# Reading an antibody interface on a Paenibacillus EIIB protein

Our target is a PTS EIIB type-2 domain-containing protein from Paenibacillus, possibly just one domain of it. The site combines an acidic helix-and-loop stretch, a short strand and the helical region near the C-terminus.

Here is the target: MRKIIVVCNSGLGTSIMIRMNVEALLKEFGLKAWVEHTDVTSMEAHDADLIIGSSYILDSLDSISGIEMIGLEDLIDRQYLKKMLTESTTFQLWVG

And here is our starting antibody Fv: VH: EVQLVQSGAEVKKPGESLKISCKGSGYDFARYFIGWVRQMPGKGLEWMGIIKPLDSKIRYSPSFQGQVTISADKSISTAYLQWSSLKASDTAMYYCARTPSPYGRLIYYAYWGQGTLVTVSS VL: QSVLTQPPSVSGAPGQRVTISCTGSSSNIGGGYHVHWYQQLPGTAPKLLIYGYKLRASGVPDRFSGSKSGTSASLAITGLQSEDEADYYCQSTDRSLSASVFGGGTKLTVL

Computed backbone of the complex, before any changes:
């Protein structure tokens, strides 16, 4: 099962908003994936295919990883998120 | 247009110090990782390490940890590779390279500098 | 010995198909990590050809293709042209080393 993790600062509204926009975009592209959110302190315990979060949070993470991370400058704009997803290597492989 | 322009070729003697540079232009330099790659004469590519210029967070290859220093000065859009005491075995071409996207953590290099040839001989 | 093993050389005549293998282990390709391919023409910097094991970089013709299976990846070049004569490198992430790693490189000769 494809898995996307949304990383946040434990902010309930922000992480839920990103998650909902990701889920809406997955539906738009006809893709299925498990989407969940977590905070940065729990990040290393998760196994994910794609990680999404604010650029500020993701900048605090290890720079070498086999898991793609998408850093967002705009956490609300769905068209911006769509652009970032469609430029993602992992997402491109899912769309085929 | 994204460009990575490296400093010129260097001819040095063993024991000398050296700092070579890689200037990025055409993008927001601080937000993209810069990696360094060594290629000894007639040999393959070797990954040396990577730096995030925004906060100077660095990861070295185990083979190069303690052998070189990677740094960056984001105010002048420049990354550096530095030796405190060169050895003849440091003779090689050195490339800098930039990752394809900001904050993307898949380490591969879409843009490359032209290379800096470092020759270390007595 | 490179963590990722490539044949030192391969050759083919113009118009033929060649493949270049990249063999890793469970700590890199076999662990599901992506594989990338670079072309290095004589006297030049490397150039990205393939990322994410099969996605072509911008401007790369579709006669270049990549695949991945188990602990190995493969670059295929069809319709071989004299301009394809170069060194080719695979790259991945190695979990054990916590590092990016290149294969040893393959010299492609066009006959």
């Amino acid at each position: 099962m494809r898995k996307i993790i949304v990383v946040c600062n434990s902010g309930l509204g922000t992480s839920i908003m990103i998650r909902m926009n990701v889920e809406a975009l997955l539906k738009e592209f006809g893709l299925k994936a498990w989407v969940e959110h977590t905070d940065v302190t729990s990040m290393e315990a998760h196994d994910a295919d794609l990680i999404i979060g604010s650029s500020y949070i993701l900048d605090s993470l290890d720079s070498i990883s086999g898991i793609e991370m998408i850093g967002l400058e705009d956490l609300i704009d769905r068209q911006y998120l769509k652009k970032m997803l469609t430029e993602s290597t992992t997402f491109q492989l899912w769309v085929g | 247009e994204v460009q990575l322009v490296q400093s010129g070729a260097e001819v040095k003697k063993p024991g000398e110090s050296l700092k070579i540079s890689c200037k990025g232009s055409g993008y927001d330099f601080a937000r993209y990782f810069i990696g360094w790659v060594r290629q000894m004469p007639g040999k393959g590519l070797e990954w040396m390490g990577i730096i995030k210029p925004l906060d100077s967070k660095i990861r070295y290859s185990p083979s190069f940890q303690g052998q070189v220093t990677i740094s960056a000065d984001k105010s002048i859009s420049t990354a550096y590779l530095q030796w405190s005491s060169l050895k003849a075995s440091d003779t090689a071409m050195y490339y800098c390279a930039r990752t394809p996207s900001p904050y993307g953590r898949l380490i591969y290099y879409a843009y490359w500098g032209q290379g800096t040839l470092v020759t270390v001989s007595s | 010995q490179s963590v990722l093993t490539q044949p030192p050389s391969v050759s083919g005549a113009p118009g033929q198909r060649v493949t270049i293998s990249c063999t890793g282990s469970s700590s890199n390709i076999g662990g599901g990590y992506h594989v990338h391919w670079y072309q290095q023409l004589p006297g030049t910097a490397p150039k990205l050809l393939i990322y994410g094991y099969k996605l072509r970089a911008s401007g790369v013709p579709d006669r270049f293709s990549g695949s991945k299976s188990g602990t190995s990846a493969s670059l295929a070049i069809t319709g071989l042209q004299s301009e394809d004569e170069a060194d080719y490198y695979c790259q991945s992430t190695d979990r054990s080393l916590s590092a990016s790693v290149f294969g040893g490189g393959t010299k492609l000769t066009v006959l």

We number each chain sequentially. All structures and outcomes are computed, with each effect coming from a comparison of predicted interfaces rather than a measurement. Each step makes replacements in the best design so far, which we call the parent.

## 1. Light-chain L55R

Taken on its own, light-chain L55R is predicted to disfavor binding. The parent's CDR-L2 leucine rests against target L93, while the variant cannot be placed reliably. A charged arginine probably makes a poor partner for that hydrophobic side chain.

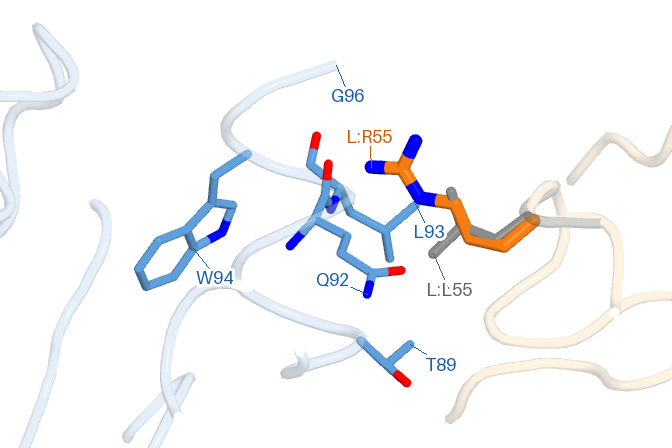
Light-chain L55R is overlaid on the parent's pose, with the old side chain gray, the new one orange and target residues, including T89, Q92 and L93, blue. These views use one predicted model apiece and draw its polar contacts as dashes; the text counts only contacts that most of the models share.

## 2. Light-chain Y33S/T93K/S98M

Basically, light-chain Y33S/T93K/S98M pushes predicted binding downward. Y33 in CDR-L1 and T93 in CDR-L3 lie against target G66, and S98, also in CDR-L3, grazes target I64. With three replacements and no dependable model of the new complex, we cannot assign blame.

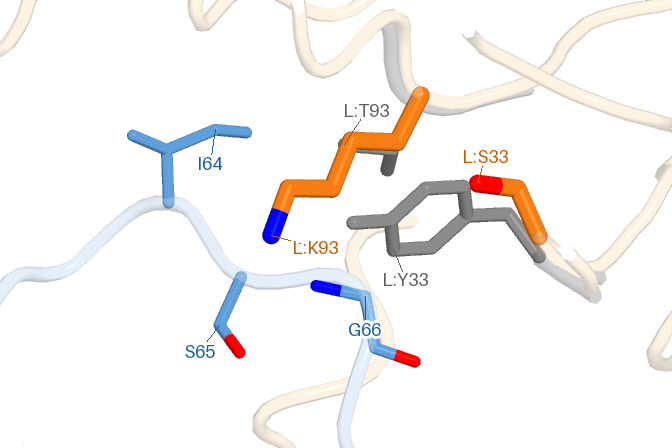
Light-chain T93K and Y33S are overlaid on the parent's pose beside target I64, S65 and G66.

## 3. Light-chain G52H

Light-chain G52H: a worse binder, by prediction. This CDR-L2 glycine only brushes target T89 and L93. The variant's placement is uncertain, but there may be too little room for a ring.

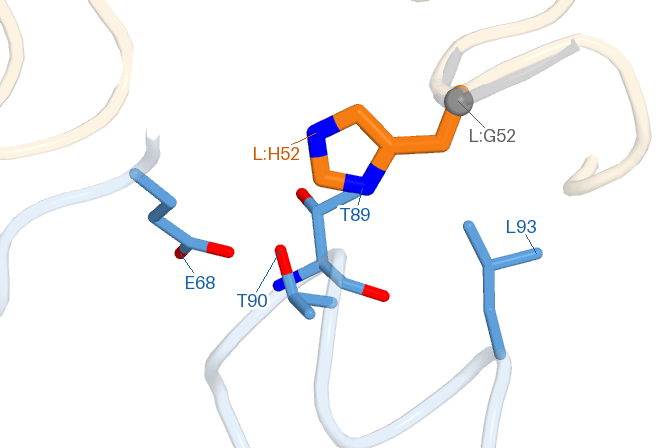
Light-chain G52H is superimposed on the parent's pose near target E68, T89, T90 and L93.

## 4. Light-chain G52I

For light-chain G52I, the computed outcome is a binder likely looser than the parent. Isoleucine might seem a natural partner for target L93, yet no trustworthy pose emerges. Since polar and hydrophobic replacements both lose ground, glycine's small size or backbone freedom may matter.

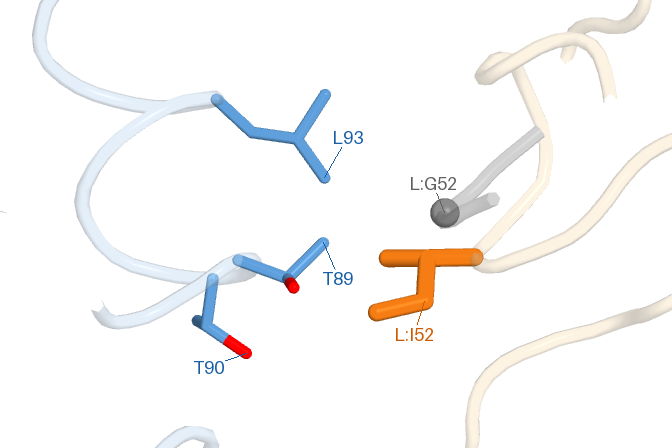
Light-chain G52I appears with target T89, T90 and L93.

## 5. Heavy-chain K52A with light-chain L55N

With heavy-chain K52A and light-chain L55N in place, the binder is expected to hold the target more loosely. Alanine cannot keep the CDR-H2 lysine's salt bridge to target D59, and asparagine offers target L93 less hydrophobic surface. Either could matter, and the new contacts are unresolved.

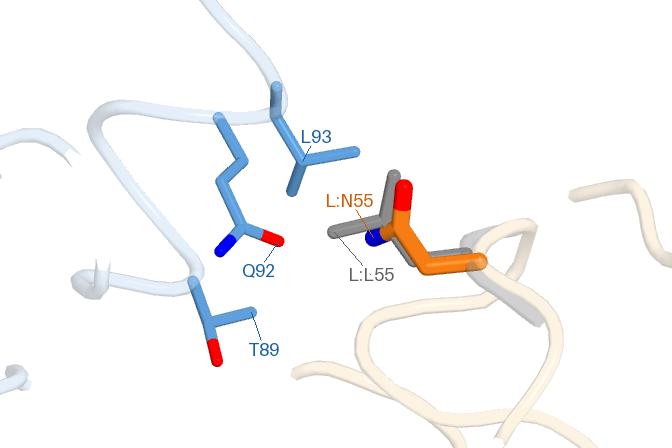
Light-chain L55N is laid over the parent's pose beside target T89, Q92 and L93.

## 6. Heavy-chain Y103F with light-chain L55F

After heavy-chain Y103F and light-chain L55F, the modelled interface is plausibly less stable. The CDR-H3 tyrosine sits against target S55, G71 and E73. We remove its hydroxyl while enlarging the partner of target L93, and cannot separate the effects or trust the resulting pose.

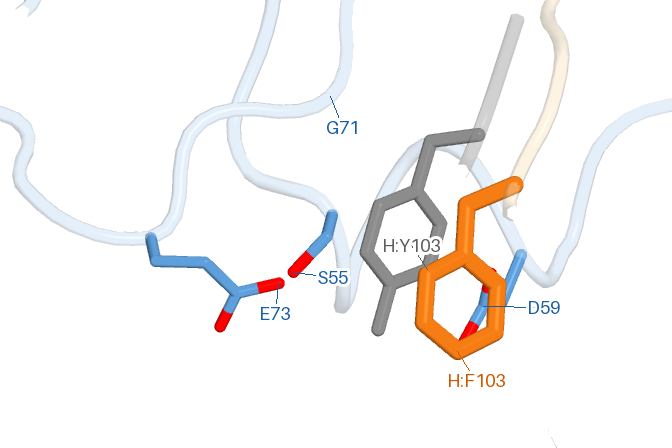
Heavy-chain Y103F is shown among target S55, D59, G71 and E73.

## 7. Heavy-chain K52Y

By itself, heavy-chain K52Y appears to disfavor binding in the prediction. Tyrosine lacks the charge that pairs with target D59, but without a reliable pose the cause stays open. Our parent is still the starting design.

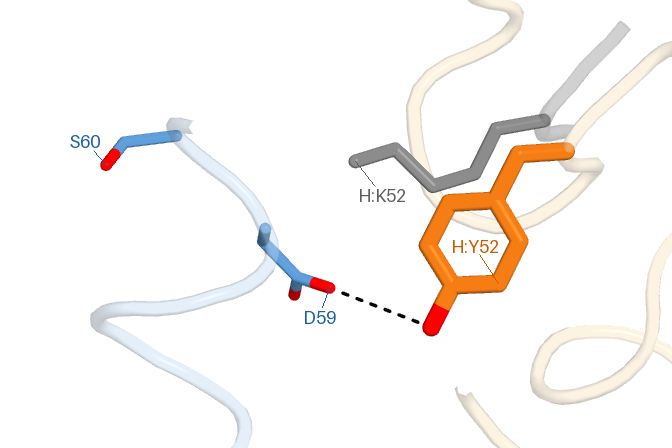
Heavy-chain K52Y appears beside target D59 and S60.

## 8. Heavy-chain G104I

Heavy-chain G104I pushes predicted binding sharply upward. The CDR-H3 glycine hardly reaches target M69, whereas isoleucine settles against target E68 and I70. Its branched hydrophobic side chain probably fills unused space beside the strand, outweighing the lost packing between heavy-chain Y103 and target G71. This becomes the parent.

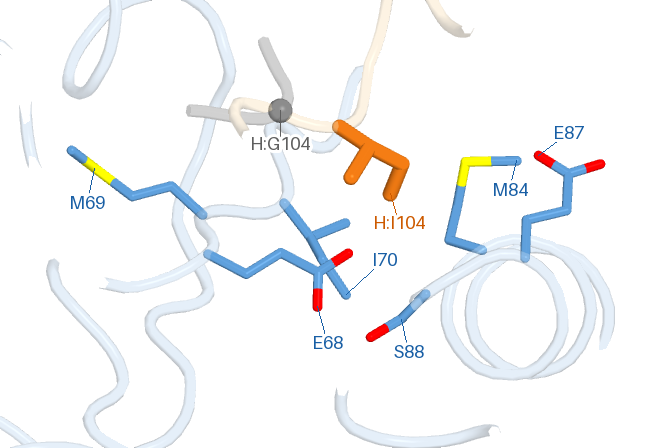
Heavy-chain G104I is shown with target E68, M69, I70, M84, E87 and S88.

## 9. Heavy-chain I104W

Heavy-chain I104W: a far worse binder, as modelled. Tryptophan touches target E68, E87 and S88 but gives up I70, and light-chain Y51 loses its hydrogen bond to target Q92. The broad ring is probably too large to sit where isoleucine does, so we keep isoleucine.

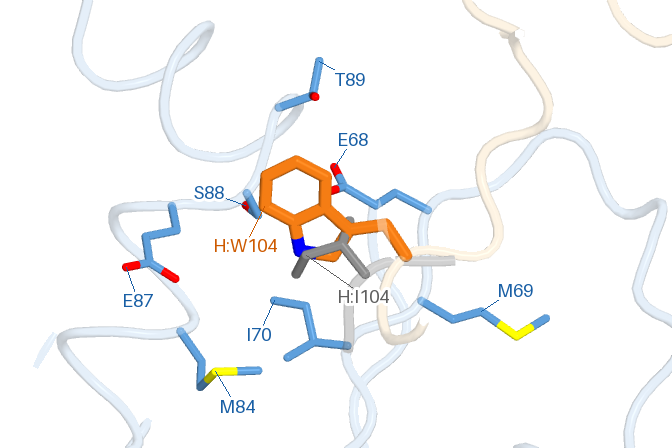
Heavy-chain I104W appears among target residues including E68, I70, E87 and S88.

## 10. Heavy-chain K52Y

On this parent, heavy-chain K52Y gives predicted binding roughly on par. Tyrosine trades the salt bridge for a hydrogen bond and packing with target D59. Elsewhere, heavy-chain I104 gains target M84 while other contacts lapse, including heavy-chain K57's hydrogen bond to the target S60 backbone. We keep lysine, but compare step 7: a replacement's effect depends on its background.

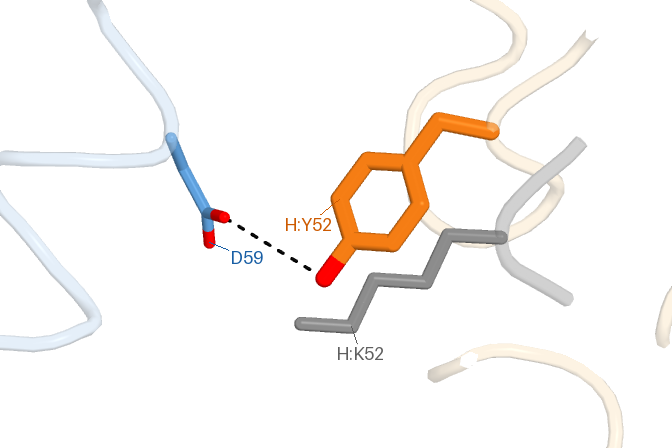
Heavy-chain K52Y is drawn next to target D59.

## 11. Heavy-chain D55N with light-chain Y33G

Once heavy-chain D55N and light-chain Y33G are in place, the binder is predicted to bind more tightly. In CDR-H2, the aspartate holds a negative charge close to target D59; neutral asparagine hydrogen-bonds to it instead. Light-chain position 33 lets go of target G66, while CDR-L3 gains contacts with target I64 and S65.

Relief of repulsion is an attractive explanation, although neither replacement is tested alone. We carry both forward.

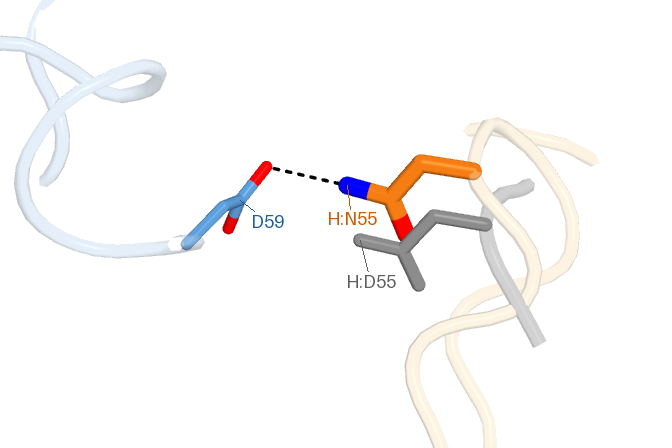
Heavy-chain D55N is shown beside target D59.

## 12. Heavy-chain L106H

The computed interface after heavy-chain L106H is plausibly less stable. Both side chains reach from CDR-H3 to target E68 and T89, but with histidine, heavy-chain I104 loses its packing against target I70. Perhaps the polar ring unsettles the loop's fit. Leucine stays.

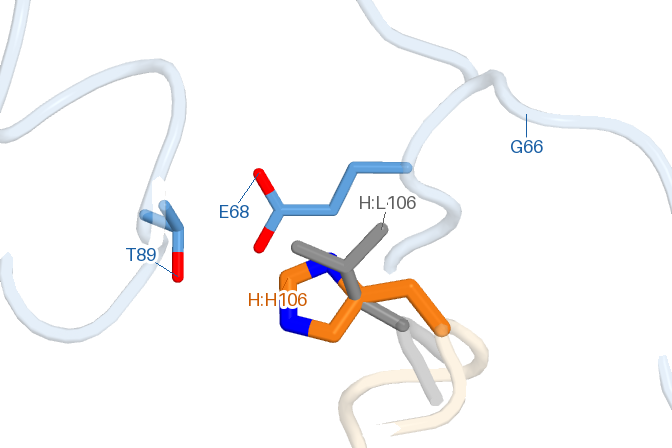
Heavy-chain L106H appears with target G66, E68 and T89.

## 13. Heavy-chain I107F

Taken alone, heavy-chain I107F appears binding-neutral in the model. Either CDR-H3 side chain meets target I64, suggesting some tolerance for hydrophobic shape. Heavy-chain R105 regains contact with target L58 to no clear benefit, and the parent stands.

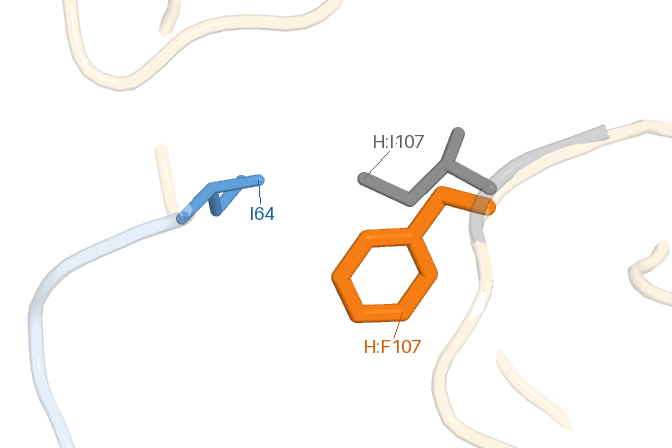
Heavy-chain I107F is drawn beside target I64.

## 14. Heavy-chain K52Y with light-chain G33Y/T93F

Together, heavy-chain K52Y and light-chain G33Y/T93F push predicted binding upward. Heavy-chain Y52 again swaps the salt bridge to target D59 for a hydrogen bond. Restored light-chain Y33 covers target G66, and light-chain F93 keeps threonine's contacts with target S65 and G66 while releasing I64. Heavy-chain F33 and I50 now meet that isoleucine.

Aromatic rings may suit the exposed backbone around a glycine, and the gain comes despite lost hydrogen bonds to target T89 and Q92. No single replacement earns the credit; all three enter the parent.

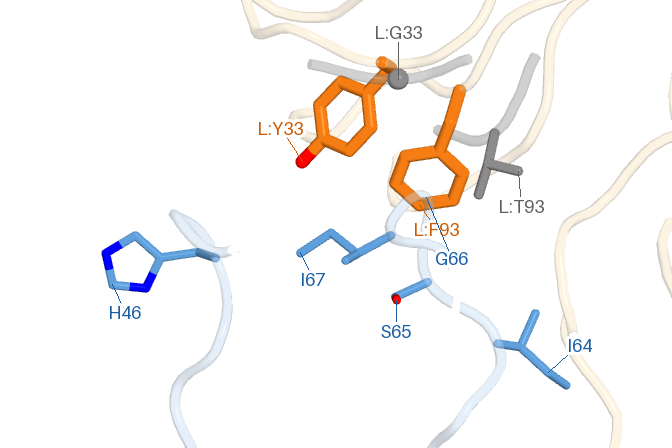
Light-chain T93F and G33Y appear with target H46, I64, S65, G66 and I67.

## 15. Heavy-chain I50L

Heavy-chain I50L: essentially no change in predicted binding. Both CDR-H2 side chains lean on target I64, probably because they share size and hydrophobicity. Heavy-chain I104 loses contact with target S88 at no evident cost. We retain the parent.

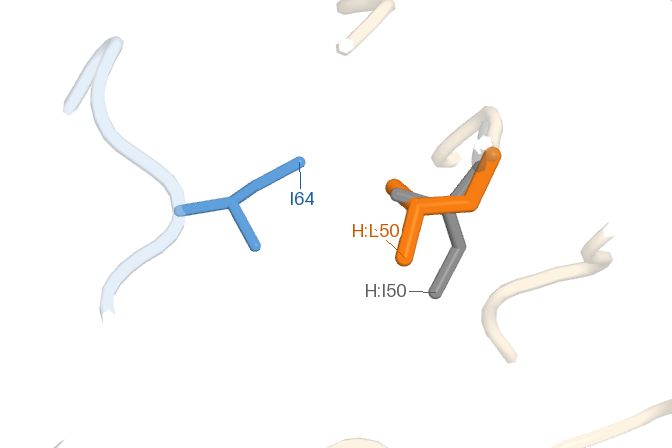
Heavy-chain I50L is shown next to target I64.

## What this target wants

Our best design comes from step 14 and is predicted to bind far better than the start, with a confidently modelled interface. It carries heavy-chain K52Y/D55N/G104I and light-chain T93F.

Here is its sequence: VH: EVQLVQSGAEVKKPGESLKISCKGSGYDFARYFIGWVRQMPGKGLEWMGIIYPLNSKIRYSPSFQGQVTISADKSISTAYLQWSSLKASDTAMYYCARTPSPYIRLIYYAYWGQGTLVTVSS VL: QSVLTQPPSVSGAPGQRVTISCTGSSSNIGGGYHVHWYQQLPGTAPKLLIYGYKLRASGVPDRFSGSKSGTSASLAITGLQSEDEADYYCQSFDRSLSASVFGGGTKLTVL

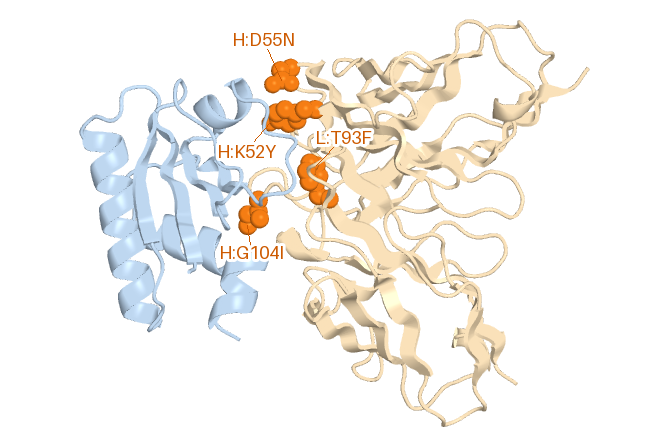
The whole final complex shows the target in pale blue, the binder in pale orange and side chains that differ from the start as orange spheres.

So what do the predictions favor? The clearest preference is a medium-sized hydrophobic side chain at heavy-chain 104, where isoleucine far outperforms glycine and tryptophan. It ends up against target E68, M84, E87 and S88, so the earlier I70 contact seems dispensable. On either side, heavy-chain Y103 and R105 form backbone hydrogen bonds with target G71 and M69, while heavy-chain 106 prefers leucine to histidine.

Around the acids, the favored design offers positive charges or hydrogen-bond donors. Heavy-chain R31, R59 and R105 pair with target E73, D62 and D59, respectively, and heavy-chain Y52 and N55 also engage D59. Target I64 accepts several hydrophobic partners, and target G66 is covered by aromatic light-chain Y33 and F93.

Finally, the predictions favor glycine at light-chain 52 and leucine at light-chain 55, near target L93. They discourage bulk at the first and arginine at the second and, more tentatively, a negative charge facing target D59.